# Substitutions in a minibinder against a DUF4326 domain-containing protein

Target, a DUF4326 domain-containing protein (possibly one domain of it): MTAPQRIQRRRTKGWRMPEGAVYVGRPTRWGNPWRVDVLPPTRGSVHSWNRVHHVSEDRSIGSFVVPETARRVATSQFYSDLVNDRMSFTLEDVRRDLAGRDLCCWCPPTPLTRGGSVDWLDLRCHAEVLLELANGGDR

Starting minibinder, 67 residues: QIPDDINENTEEATFSVLDKDGNRVDVKLKREGDRALIIVWLGSEVPILNVKAPMIKLVMDDLKALQ

Here is the predicted structure of the unmutated complex.
């Protein structure tokens, strides 16, 4: 009867995924195809960059100074691709297969229980996108 | 200086800032529909970003980290 929760997968000894939870990271079908890679500084710069690129389509959204910005961008693009039918699975698949289930990924959870509407630009992991859309969220 | 008034409704902007080492960084933003093309010239690097309009402010805030 409790609302489905976002769970962080751990490597610690003894950790197991709870019964009925679904791992949604790569390489599962639910994985975010937008990967963040840290690029070392180039000649003449002291700045590392965090590049957001598609794992299979040799496309890049761009590079960002702050790692958190890159994660938010990758997550936002996942949302856009899902709601515009650009994923190998559909929003209908998400609702059918993931509604009511706890969703698990390696990323630390974004707080999804804040008051008011979901701030889609604040989400830092595609697991939060899936959680919201599977359970009646929109946009 | 990064202008404070650039947001999801901005159609275009051009500005320059200095990074932590004093290098000039030039930025051009051009809105095309619900997306924005943002070109950043930093030395020999020219990152090009193509983001949805609501993300424009997030990109501007990200660029502040260069300073």

The site on the target spans strand residues Trp49 and Ile61 to Phe64, a helix face running from Thr69 to Ser80, and the helical residue Leu121. Target loops add Thr42, Ser45, Val46, His47, Val65 and Val66. In the starting design, binder strand 4 pairs with the target through a backbone hydrogen bond from its Asn50 to target Ile61, while binder helix 1 lies across the target helix and neighboring loops.

All structures and binding effects described here are predicted by computation, and none has been measured. Each candidate is compared with its parent, the best design up to that point.

## Asp21Val

Predicted binding is much stronger with Asp21Val. The aspartate in this binder loop only grazes target Val46, whereas valine rests against it, and binder Glu45 gains a hydrogen bond to target Ser45. A nonpolar side chain probably suits this nonpolar neighbor better than a carboxylate, which is costly to shield from water. The candidate becomes the parent.

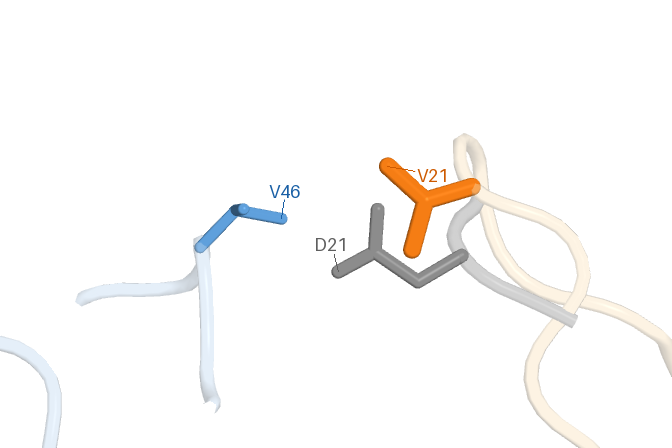
Asp21Val beside target Val46, with the old side chain in gray, the new one in orange and the target in blue. Only one of the repeated predictions is pictured each time, with dashes for its possible hydrogen bonds; some don't hold up in repeat predictions, and the text doesn't count them.

## Pro47Phe

Pro47Phe is predicted to improve binding and is carried forward. Proline, in binder strand 4, contacts target Trp49; phenylalanine keeps that contact and also reaches target Ser63, although binder Glu45 loses its hydrogen bonds to target Ser45 and Trp49. The gain may owe less to the aromatic ring than to the removal of proline, which restricts a strand's backbone and lacks an amide hydrogen.

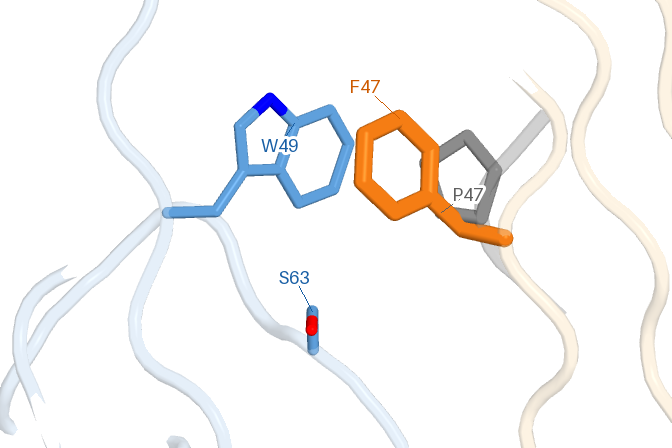
Pro47Phe with target Trp49 and Ser63.

## Lys20Gly

Lys20Gly is predicted to destabilize the complex greatly, so the parent stays. Lysine in this binder loop lies against target Val46 and His47. Glycine makes no lasting contact with the target, and binder Val51 also loses its contact with target Phe64. The likely cost is the packing surface of lysine's long side chain, perhaps compounded by a more flexible loop.

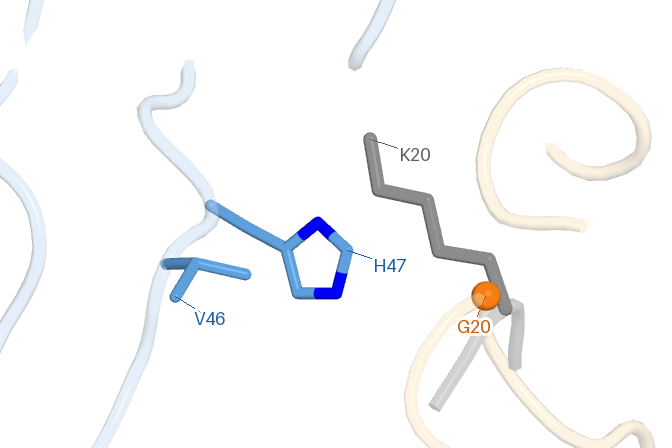
Lys20Gly with target Val46 and His47.

## Asp62Val

With Asp62Val, predicted binding is far weaker, and the substitution is dropped. From binder helix 1, aspartate nestles among target Phe64, Val65, Val66 and Thr69, forming hydrogen bonds to Thr69 and to the backbone of both valines. A valine side chain cannot form these bonds, which probably accounts for the loss. The candidate cannot be placed reliably on the target, so its own contacts are unknown.

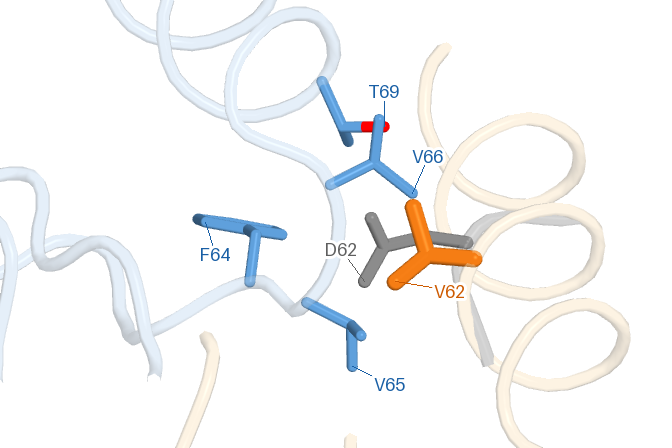
Asp62Val laid onto the parent's pose, with target Phe64, Val65, Val66 and Thr69.

## Leu58Ala

Leu58Ala is predicted to impair binding severely and is not kept. Leucine in binder helix 1 sits against Thr69 and Arg72 of the target helix. Alanine would offer them much less surface, but the candidate has no dependable bound structure, so lost packing cannot be confirmed as the cause.

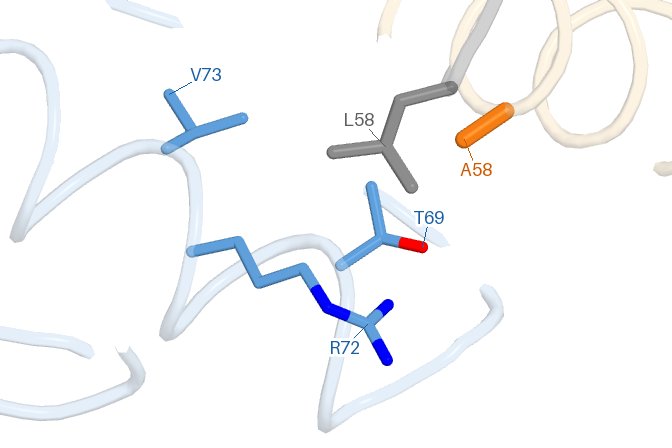
Leu58Ala with target Thr69, Arg72 and Val73.

## Lys52Leu

Lys52Leu is predicted to stabilize the complex. Lysine in binder strand 4 only brushes target Ser80, while leucine fits against both Ser76 and Ser80. Nearby, binder Leu49 shifts from target Phe64 to Gly62 and Ser63, and binder Phe47 loses contact with target Ser63. The small serines plausibly leave room for a branched nonpolar side chain to cover the helix without burying a charge. The new parent is Asp21Val/Pro47Phe/Lys52Leu.

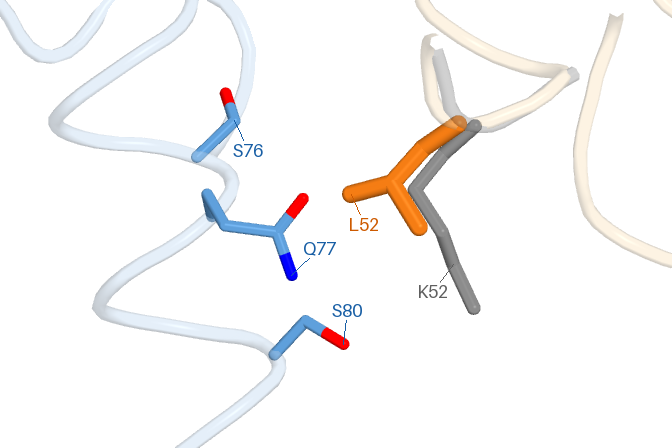
Lys52Leu with target Ser76, Gln77 and Ser80.

## Leu58Ser

Predicted binding is about the same with Leu58Ser, and the parent keeps leucine. Serine only skims target Thr69 and Arg72, where leucine makes full contact. Binder Leu49 regains target Phe64, and binder Lys20 loses target Val46. A large nonpolar side chain therefore seems dispensable here, and the contacts do not explain why serine is tolerated when alanine, tried on an earlier parent, is not.

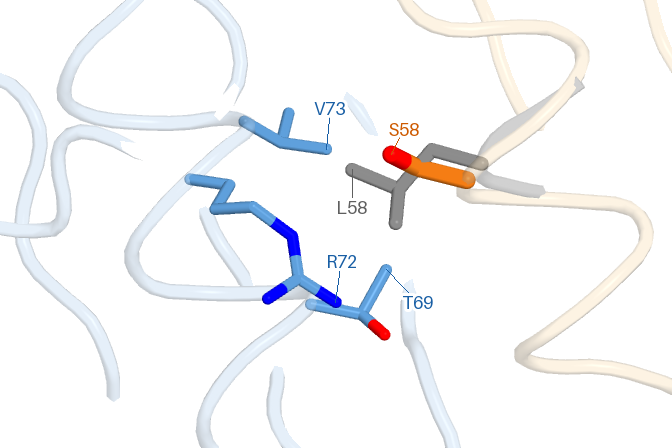
Leu58Ser with target Thr69, Arg72 and Val73.

## Phe47Asn

Phe47Asn leaves predicted binding essentially unchanged and is not adopted. This strand position gives up its contact with target Trp49, and instead touches target Ser63 and hydrogen-bonds to its backbone. Binder Leu49 also picks up target Phe64. The new interactions may offset the loss of aromatic packing.

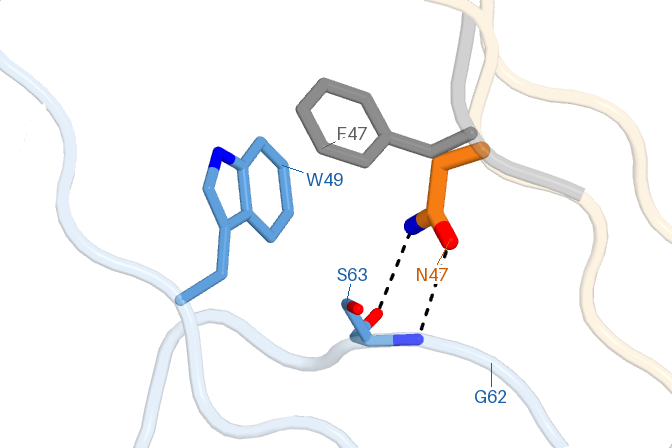
Phe47Asn with target Trp49, Gly62 and Ser63.

## Ile48Phe

Ile48Phe makes little difference to predicted binding, so the parent stands. At this position in binder strand 4, both side chains have only marginal contact with target Ile61 and Gly62, though binder Leu49 gains target Phe64. The added bulk apparently finds no target surface to cover.

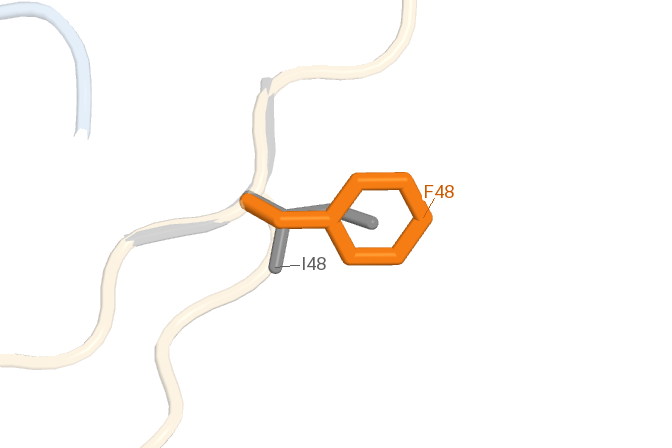
Ile48Phe, with no target residue close enough to be drawn.

## Phe47Ile

The Phe47Ile candidate is predicted to bind about as well as the parent, which is retained. Isoleucine leans on target Trp49 as phenylalanine does, and binder Leu49 adds a contact with target Phe64. Aromatic, aliphatic and polar residues all fare alike at binder position 47, which supports the inference that replacing proline is what matters.

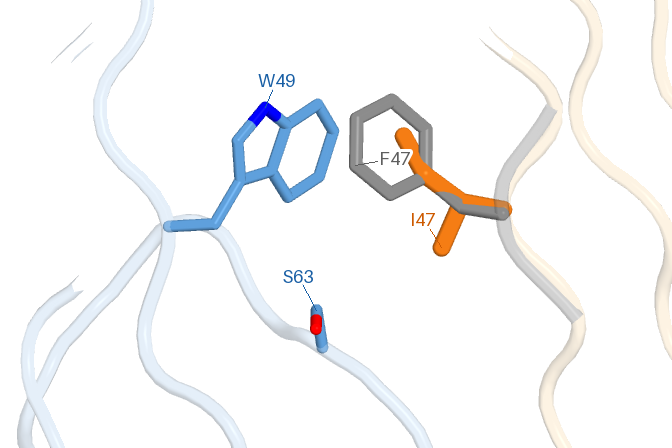
Phe47Ile with target Trp49 and Ser63.

## Leu49Phe

With Leu49Phe, the predicted stability of the complex holds level, and leucine stays. In binder strand 4, phenylalanine keeps leucine's contacts with target Gly62 and Ser63 and extends to Phe64, while binder Met55 gains target Gln77. However, binder Leu42, Val51 and Leu58 lose target His47, Phe64 and Thr69, respectively. The larger ring seems to redistribute packing without a net benefit.

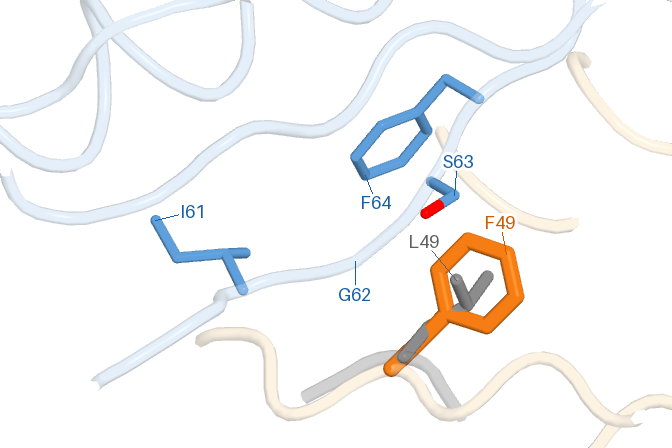
Leu49Phe with target Ile61, Gly62, Ser63 and Phe64.

## Val21Met

Val21Met is predicted neither to improve nor to impair binding, and is not carried forward. Methionine in the binder loop meets target Val46 just as valine does, and binder Leu49 gains target Phe64. Nonpolar contact appears to be enough here, with no reward for extra length.

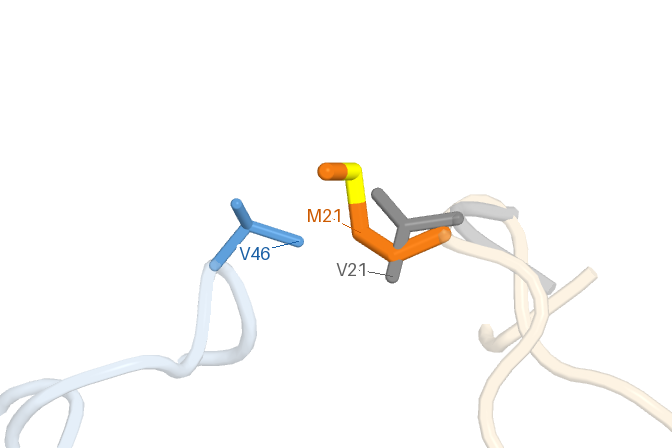
Val21Met with target Val46.

## Leu58Glu

Predicted binding is weaker with Leu58Glu, so the parent is unchanged. From binder helix 1, glutamate stays against target Arg72 and forms a salt bridge with it, but lacks leucine's contact with target Thr69. Binder Leu42 also loses target His47. The salt bridge may not repay the cost of drawing a carboxylate out of water, a penalty that would be much smaller for neutral serine.

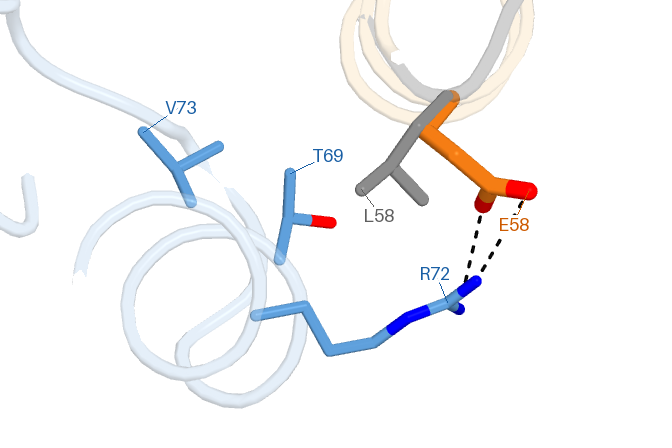
Leu58Glu with target Thr69, Arg72 and Val73.

## Pro54Val

Pro54Val has no appreciable effect on predicted binding, and proline remains. Both residues contact target Leu121 from binder helix 1, while binder Leu49 moves from target Gly62 and Ser63 to Phe64. Either compact nonpolar side chain seems an adequate partner for the target leucine.

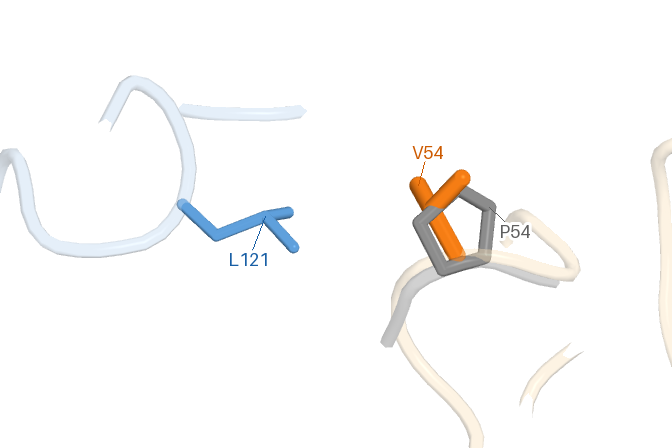
Pro54Val with target Leu121.

## Ile48Leu

For Ile48Leu, predicted binding roughly matches that of the parent, which stays. Leucine, like isoleucine, scarcely reaches target Ile61 and Gly62, and no other contacts change. This fits a strand position whose side chain contributes little to the interface.

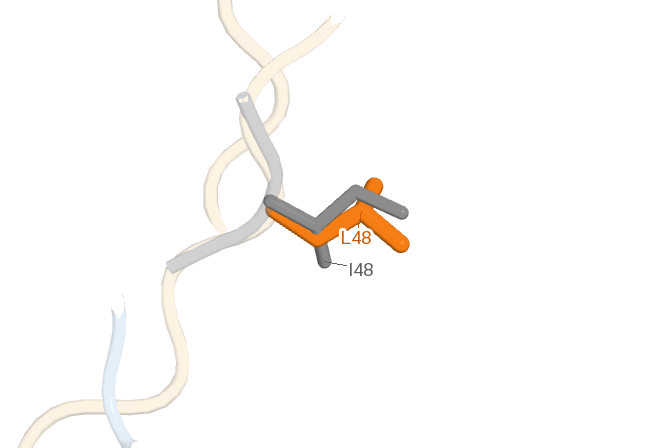
Ile48Leu, with no target residue near enough to be shown.

## Asp62Ile

Asp62Ile is predicted to destabilize the complex sharply and is discarded. No reliable binding arrangement emerges for the candidate. Isoleucine might look suited to target Phe64, Val65 and Val66, but it cannot replace aspartate's hydrogen bonds to the target's loop backbone and Thr69. As with valine, the result suggests that these polar groups need a partner despite their nonpolar surroundings.

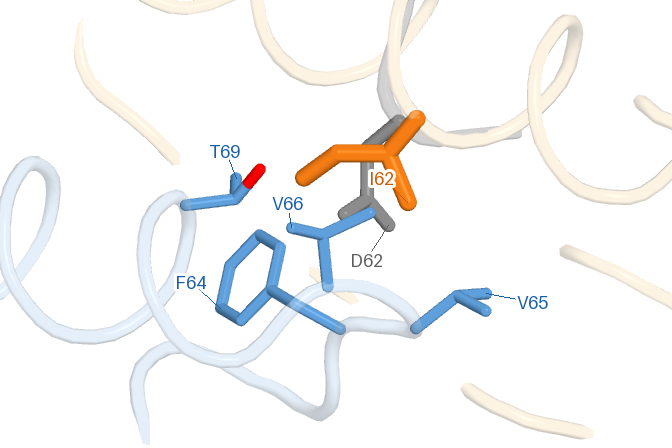
Asp62Ile laid onto the parent's pose, with target Phe64, Val65, Val66 and Thr69.

## Leu49Ile

Leu49Ile leaves predicted binding much as it is, and the parent is kept. Leucine in binder strand 4 lies over target Gly62 and Ser63, whereas isoleucine contacts target Phe64. These ways of covering the target strand appear roughly equivalent.

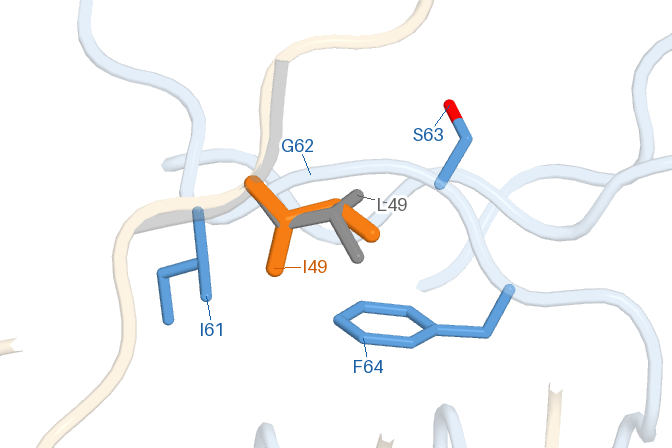
Leu49Ile with target Ile61, Gly62, Ser63 and Phe64.

## Asp21Val/Pro47Phe/Lys52Leu

The best design overall is Asp21Val/Pro47Phe/Lys52Leu. Its predicted binding is much stronger than that of the starting design, and its interface is modelled with confidence.

Final sequence: QIPDDINENTEEATFSVLDKVGNRVDVKLKREGDRALIIVWLGSEVFILNVLAPMIKLVMDDLKALQ

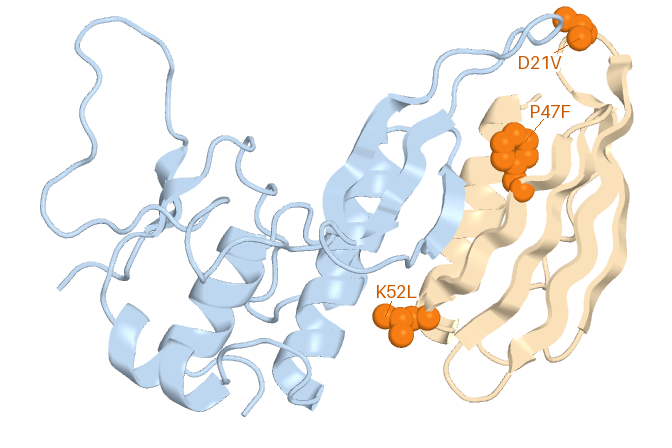
The whole final complex, with the target in pale blue, the binder in pale orange and the side chains that differ from the start as orange spheres.

## What the target wants from a binder

The predictions favor keeping binder Asp62, which hydrogen-bonds to target Thr69 and the backbone of Val65 and Val66, and binder Lys20, which lies along target Val46 and His47. They also favor valine or methionine at binder position 21, against target Val46, and leucine at binder position 52, against target Ser76 and Ser80. Binder Asn50, Met55 and Leu66 supply strand pairing and further packing, but no candidate tests them.

Other binder positions allow more choice. Position 47 accepts phenylalanine, isoleucine or asparagine, positions 48, 49 and 54 accept the nonpolar alternatives tried, and position 58 accepts leucine or serine.

The predictions disfavor valine or isoleucine at binder position 62, glycine at 20, and alanine or glutamate at 58, even though glutamate forms a salt bridge. They also argue against returning to the binder's original Asp21, Pro47 or Lys52.